# Mutating a nanobody against an NTF2 family protein

The starting design was a 119-residue nanobody modelled against a nuclear transport factor 2 (NTF2) family protein from Streptosporangiales, possibly a single domain of it.

Target sequence: MGVEQGTPEAVFHELMDLLWRGDTAGWAGLVAEDAVMEFPFAPPGAVRRLDGREAVLAYMAGVPELFEFGAKPETVVHQTTDPGRAVIEMGLSARVRATGAPYEQRYVVVLEVAQGRVTSYRDYWDPLVAQAAGVGA

Starting nanobody: QVQLQESGGGLVQAGGSLRLSCAASGSTSSILNMGWYRQAPGKLRELVAAIARNGATIYADSVKGRFTISRDNAKNTVYLQMNSLKAEDTAVYYCNAYAARNPYLGEYWGQGTQVTVSS

All structures and binding outcomes here were computed, and none was measured. Numbering runs sequentially along each chain rather than following an antibody scheme.

The nanobody's CDR3 loop reached from the target's Pro43–Val47 loop to the helix bearing Ala130. CDR1, CDR2 and framework Leu47 lay along the target's helical stretch from Glu54 to Glu65, where the nanobody's Arg53 formed a salt bridge with Glu65. Framework Asp61 sat near the target's like-charged Glu33 and Glu54.

Every mutation was made in the nanobody. Each mutant was compared with the template, the leading design at that point, and replaced it only if predicted to bind better.

## I58V/R101T

Ile58 in CDR2 rested against the target's Glu54, Leu57 and Ala58, while Arg101 in CDR3 grazed its Pro44 and Gly45. The pair was predicted to weaken binding. Val58 no longer reached Ala58, and Thr101 made no lasting contact. Either shortened side chain could have been responsible.

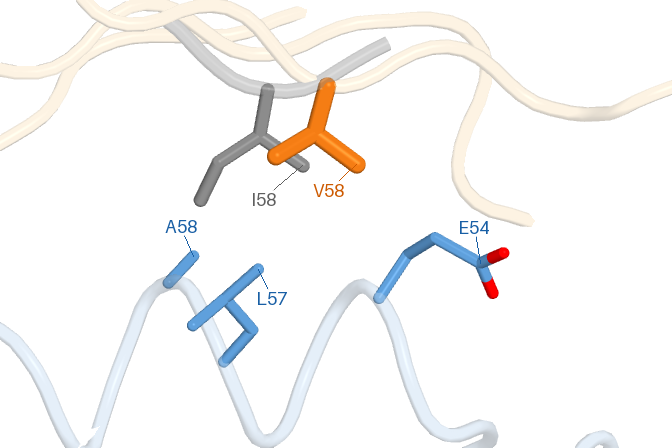
I58V beside target Glu54, Leu57 and Ala58, with the old side chain gray, the new one orange and target residues blue. These views use one predicted model apiece and draw its polar contacts as dashes; the text counts only contacts that most of the models share.

## Y104S

Tyr104 in CDR3 lay against the target's Pro43, Ala46 and Trp125. With serine there, the modelled interface deteriorated sharply, and the nanobody could not be placed reliably. Serine keeps a hydroxyl but lacks the ring, which probably supplied essential nonpolar surface.

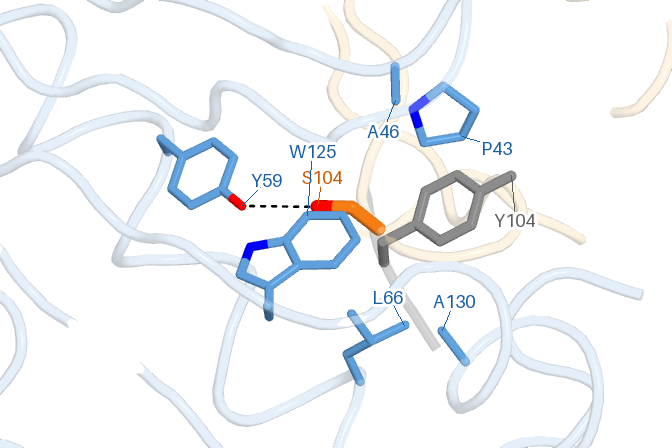
Y104S with target Pro43, Ala46 and Trp125.

## P103Y/E107W

In CDR3, Pro103 nestled among the target's Phe67, Tyr103, Ala130 and Ala133. Glu107 touched target Val47 and made a main-chain hydrogen bond with Gly45. Predicted binding weakened greatly, leaving no trustworthy pose. Tyrosine may have overfilled the proline's niche, although the tryptophan could equally have been the problem.

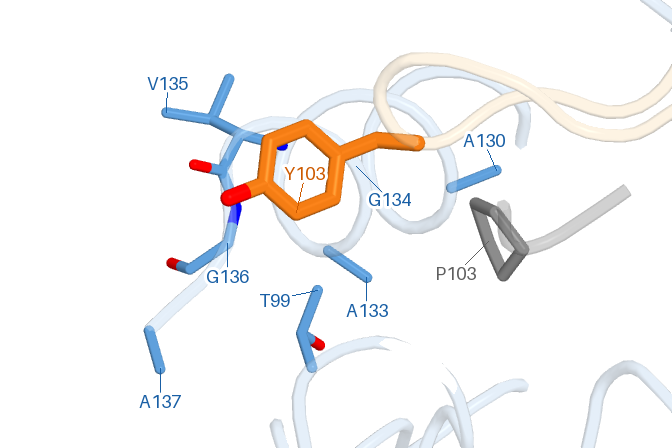
P103Y near target Ala130, Ala133 and Gly134, with the mutant laid onto the template's pose.

## Y98R

Tyr98 in CDR3 covered the target's Val47, Ala58 and Tyr59. Arginine was predicted to weaken binding. It retained only Val47, and the nanobody's Leu32 lost target Gly62, though Tyr104 gained Ala130. A charged group probably suited this largely nonpolar patch poorly.

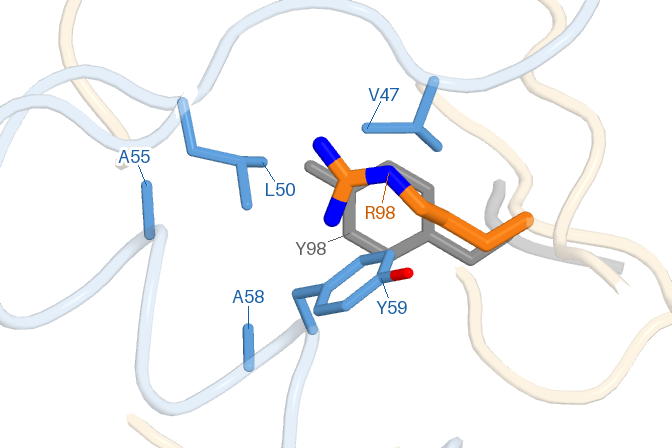
Y98R with target Val47, Ala58 and Tyr59.

## A50V/L105W

Ala50 in CDR2 brushed target Ala58. Leu105 in CDR3 sat against the target's Tyr59, Gly62 and Leu66, its backbone hydrogen-bonded to that of Val47. The modelled interface deteriorated severely, and no dependable pose emerged. Both mutations added bulk, so crowding at either site was plausible.

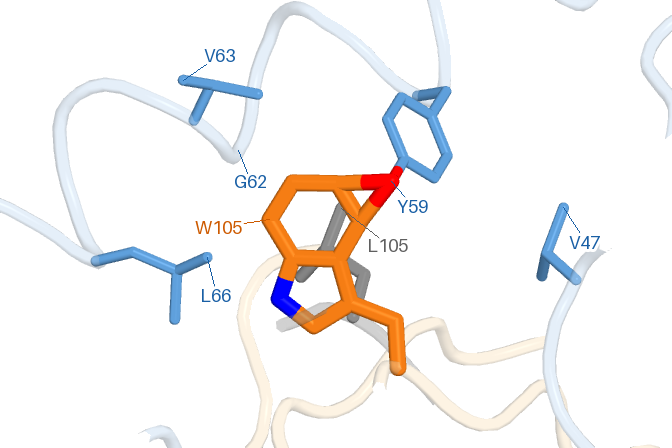
L105W with target Val47, Tyr59, Gly62 and Leu66.

## L32G/I58L

Leu32 in CDR1 leaned on the target's Gly62 and Glu65, and Ile58 on its Glu54, Leu57 and Ala58. Together the mutations were predicted to weaken binding greatly, and the nanobody's placement became uncertain. Glycine removes a side chain and loosens the backbone, while leucine branches differently from isoleucine. Their effects could not be separated.

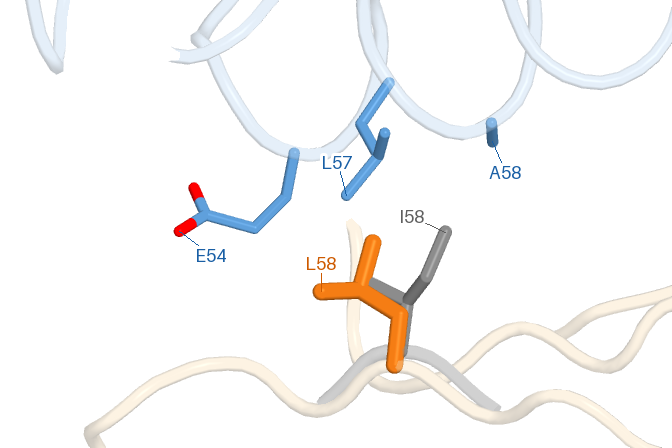
I58L near target Glu54, Leu57 and Ala58, with the mutant superimposed on the template's pose.

## L32R/A100K

Leu32 met the target's Gly62 and Glu65, while Ala100 in CDR3 just reached its Leu66. Binding was predicted to be much weaker, with no convincing arrangement of the complex. Although Glu65 offered an opposite charge, long cationic side chains may have been hard to fit near Gly62 and Leu66.

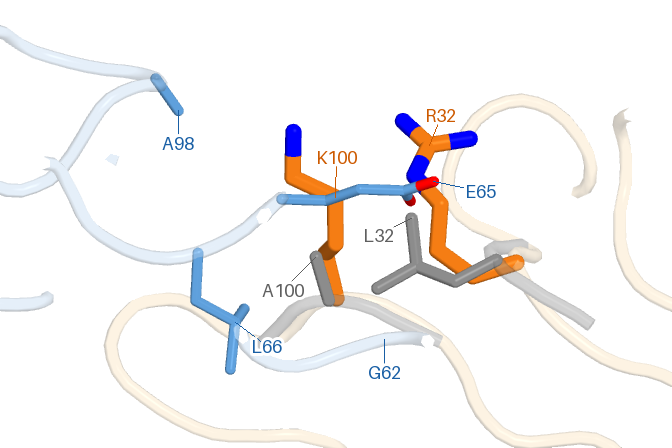
L32R/A100K with target Gly62, Glu65 and Leu66.

## A100G/Y104W

Ala100 skimmed target Leu66, and Tyr104 contacted the target's Pro43, Ala46 and Trp125. The modelled interface deteriorated markedly, and the pose shifted. Trp104 kept Pro43 and Ala46 but exchanged Trp125 for Gly45 and Gly136, while Gly100 had no stable partner. The nanobody's Leu32 lost Gly62 and Glu65, and Ile58 lost Ala58. A larger ring on a more flexible loop may have pulled the nanobody out of position.

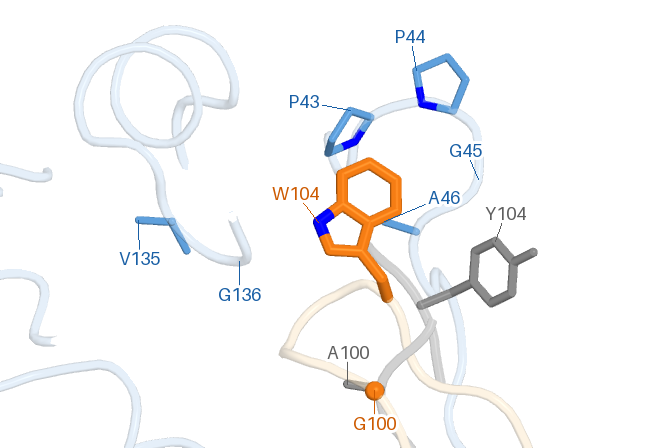
A100G/Y104W near target Pro43, Gly45, Ala46 and Gly136, with the old nanobody laid onto the new pose.

## Y98L

Tyr98 lay across the target's Val47, Ala58 and Tyr59. Leucine was predicted to strengthen binding, and this mutant became the template. Leu98 touched the same residues only lightly, so the contacts did not explain the gain. Given the arginine result, a compact, uncharged side chain may simply have fitted more comfortably.

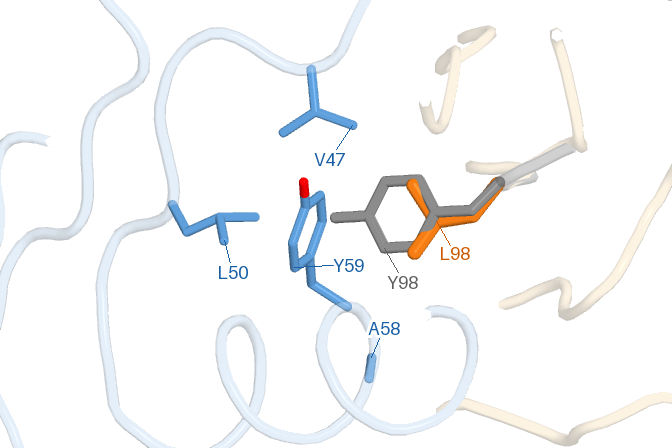
Y98L with target Val47, Ala58 and Tyr59.

## R53H

In the new template, the nanobody's Arg53 in CDR2 only grazed target Glu65. Histidine left predicted binding essentially unchanged, and Arg53 was kept. His53 made similarly faint contact, suggesting that this position now contributed little.

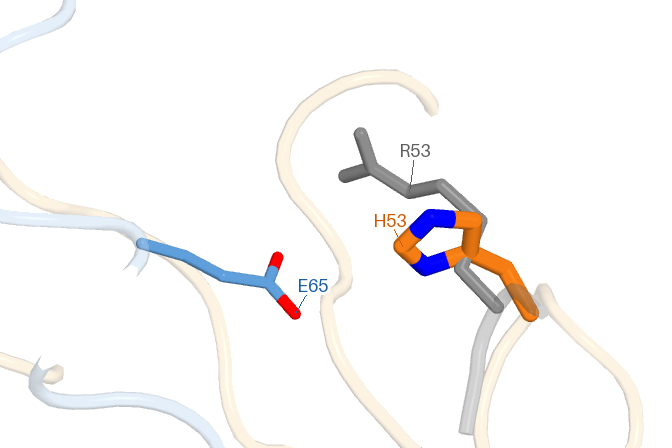
R53H beside target Glu65.

## I58K/G106L

Ile58 rested on the target's Glu54, Leu57 and Ala58, while Gly106 in CDR3 skirted its Gly45, Ala46 and Val47. The modelled interface deteriorated drastically, and no reliable pose was found. Lysine put a charge at a partly nonpolar site, and leucine added bulk between the backbone-bonded Leu105 and Glu107. Either could have been disruptive.

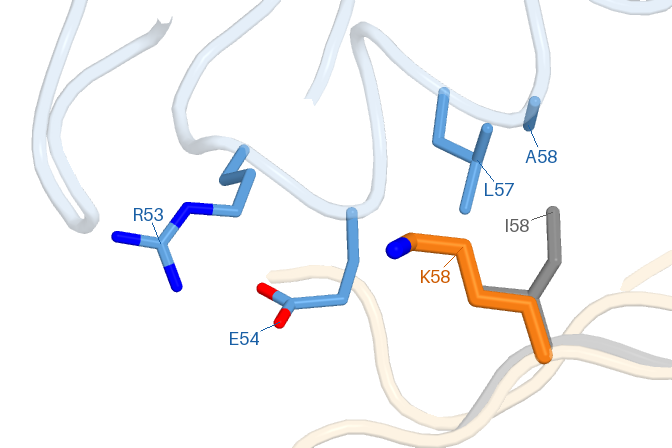
I58K near target Glu54, Leu57 and Ala58, with the mutant overlaid on the template's pose.

## Y104L/G106R

Tyr104 engaged the target's Pro43, Ala46 and Trp125, and Gly106 passed close to its Gly45–Val47 segment. This pair was predicted to weaken binding substantially. Yet Leu104 kept the tyrosine's partners and added Ala130, and Arg106 pressed against Gly45. The contacts gave no clear explanation, though losing the aromatic ring or the glycine's backbone freedom might have mattered.

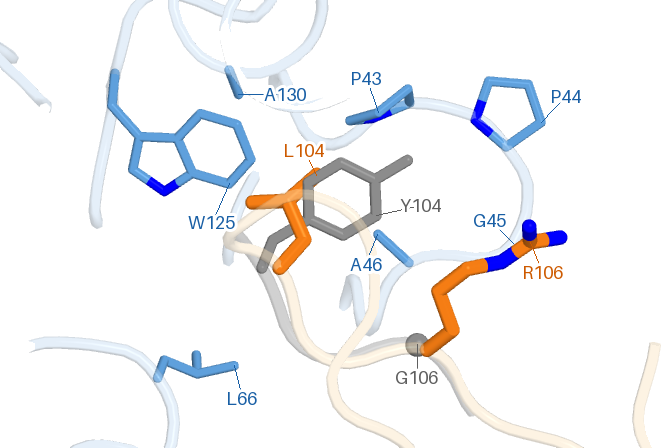
Y104L/G106R with target Pro43, Gly45, Ala46, Trp125 and Ala130.

## I58Y/P103I

Ile58 touched the target's Glu54, Leu57 and Ala58, and Pro103 now contacted its Phe67, Tyr103 and Ala130. The modelled interface deteriorated greatly. Tyr58 lost Glu54, Ile103 traded target Tyr103 for Val96, and the nanobody's Asn102 moved from Val96 to Gly134. Extra bulk at either position may have spoiled the fit.

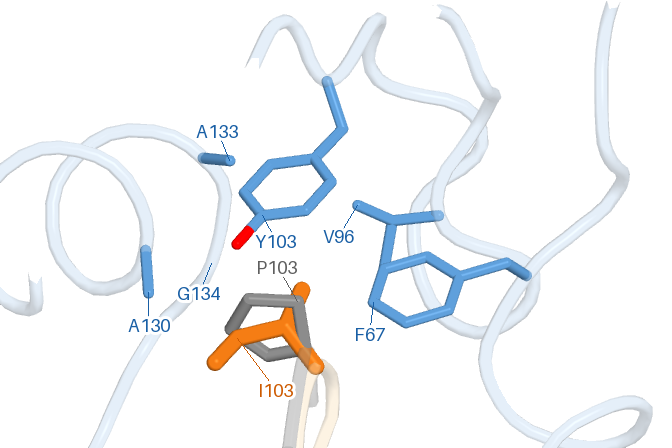
P103I with target Phe67, Val96, Tyr103 and Ala130.

## N33L/P103L

Asn33 in CDR1 hydrogen-bonded to the backbone of target Ala58, while Pro103 sat by the target's Phe67, Tyr103 and Ala130. Predicted binding became far weaker. Leu33 touched Ala58 without the hydrogen bond. Leu103 added Val96 and Ala133, and Asn102 again moved from Val96 to Gly134. The additional contacts may have reflected crowding, but neither mutation could be singled out.

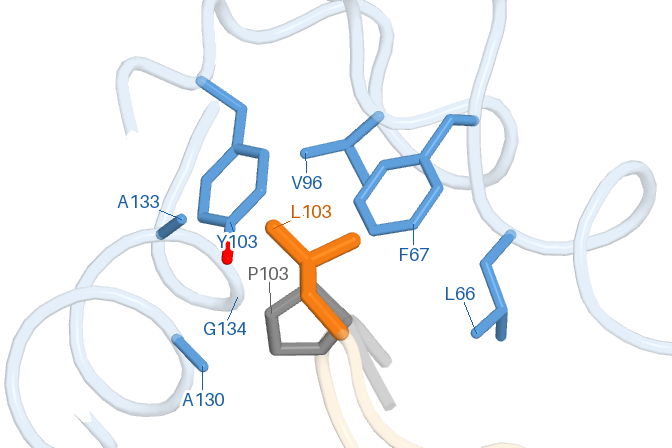
P103L with target Phe67, Val96, Tyr103, Ala130 and Ala133.

## Y104W

Tyr104 bore against the target's Pro43, Ala46 and Trp125. On its own, tryptophan was predicted to weaken binding. It kept those partners and also reached Ala130 and Gln131, so lost contact was not the explanation. With serine also disfavored, the site appeared to prefer tyrosine's particular size and shape.

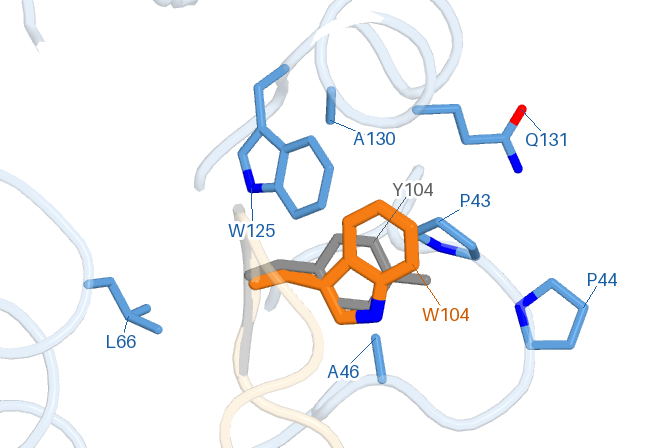
Y104W with target Pro43, Ala46, Trp125, Ala130 and Gln131.

## P103D

Pro103 occupied the niche lined by the target's Phe67, Tyr103 and Ala130. The modelled interface deteriorated with aspartate. Asp103 retained those neighbors and added Val96, which the nanobody's Asn102 lost. Shielding a carboxylate from water among nonpolar groups was the likely cost.

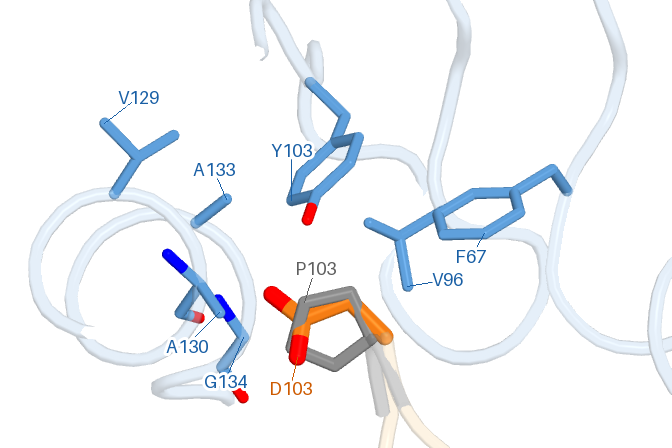
P103D with target Phe67, Val96, Tyr103 and Ala130.

## A56E/P103A

Ala56 in CDR2 had no persistent contact with the target, whereas Pro103 met its Phe67, Tyr103 and Ala130. The modelled interface improved, and both mutations entered the template.

Glu56 remained without a partner. Ala103 kept the proline's neighbors and gained a main-chain hydrogen bond with Ala130. The nanobody's Asn102 left Val96 for Gln131, hydrogen-bonding to its backbone, and Leu98 settled against target Tyr59. Unlike proline, alanine has a backbone NH to donate. Isoleucine, leucine and aspartate have one too but did not form this bond, so small size may have allowed the close approach. Still, a contribution from A56E could not be excluded.

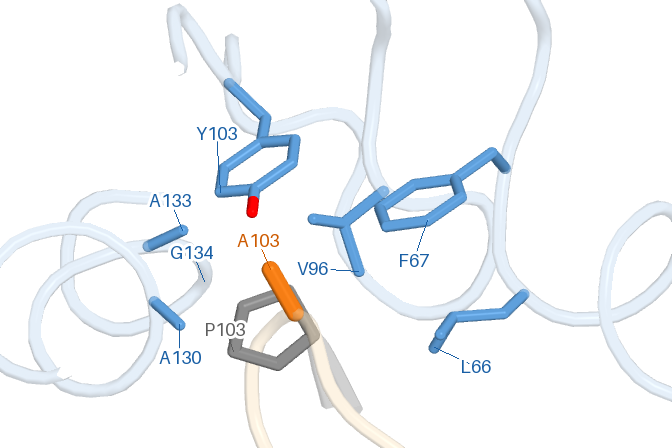
P103A with target Phe67, Tyr103 and Ala130.

## N33V/N102Y

Asn33 hydrogen-bonded to the backbone of target Ala58. Asn102 in CDR3 touched target Gln131 and bonded to the backbones of Gln131 and Ala133. The pair was predicted to strengthen binding and was carried forward.

Those hydrogen bonds disappeared, with Val33 resting on Ala58 and Tyr102 lying over Gln131 and Gly134. The nanobody's Leu32 gained target Leu66, its Leu47 gained Ala55, and its Asp61 formed a salt bridge with the target's Arg53. Tyr104 gave up contacts with Ala130 and Gln131. Closer overall seating may have outweighed the lost bonds, though neither mutation was tested alone.

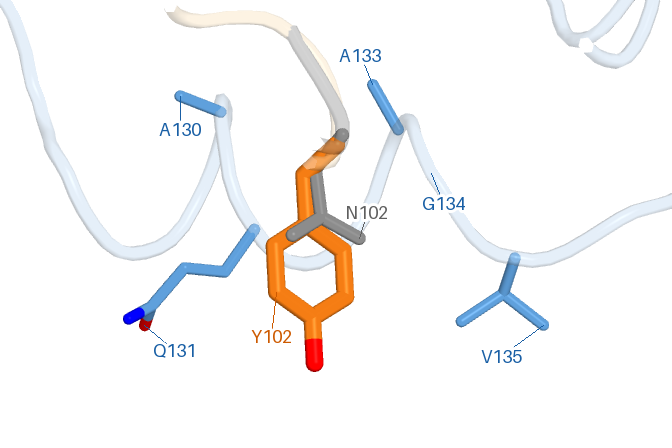
N102Y with target Gln131, Ala133 and Gly134.

## The final design

The best design carried N33V/A56E/Y98L/N102Y/P103A. It was predicted to bind far more strongly than the starting nanobody, and its interface was modelled with confidence.

Final nanobody: QVQLQESGGGLVQAGGSLRLSCAASGSTSSILVMGWYRQAPGKLRELVAAIARNGETIYADSVKGRFTISRDNAKNTVYLQMNSLKAEDTAVYYCNALAARYAYLGEYWGQGTQVTVSS

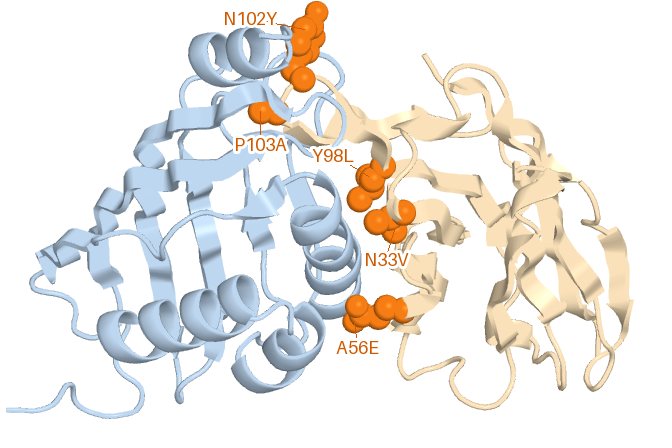
The final complex, with the target pale blue, the nanobody pale orange and side chains differing from the start shown as orange spheres.

## What this target wants from a binder

The predictions favor a closely fitted, largely nonpolar CDR3 held by main-chain hydrogen bonds. Tyrosine at 104, against the target's Pro43, Ala46 and Trp125, has the clearest support, since both serine and tryptophan fared worse. Leucine is preferred to tyrosine or arginine at 98, beside target Tyr59. Position 103 appears to need a small, uncharged residue such as alanine, facing the target's Phe67 and Tyr103 and bonding to Ala130. Leu105 and Glu107 supply backbone bonds to target Val47 and Gly45, and glycine seems safest between them.

Along the target's helical stretch, the models favor keeping aliphatic side chains at the nanobody's Leu32, Leu47 and Ile58, while Asp61 can pair with target Arg53. Val33 and Tyr102 were favored together, and the nanobody's position 53 accepted arginine or histidine. Apart from positions 53, 98, 103 and 104, the evidence comes from paired mutations or contacts alone and is less certain.

The predictions argue against charge at 98 or 103, against shrinking or enlarging Tyr104 and, more tentatively, against bulk at 103, 105 or 106. They also discourage adding contacts for their own sake, because several mutants touched more of the target yet were predicted to bind more weakly.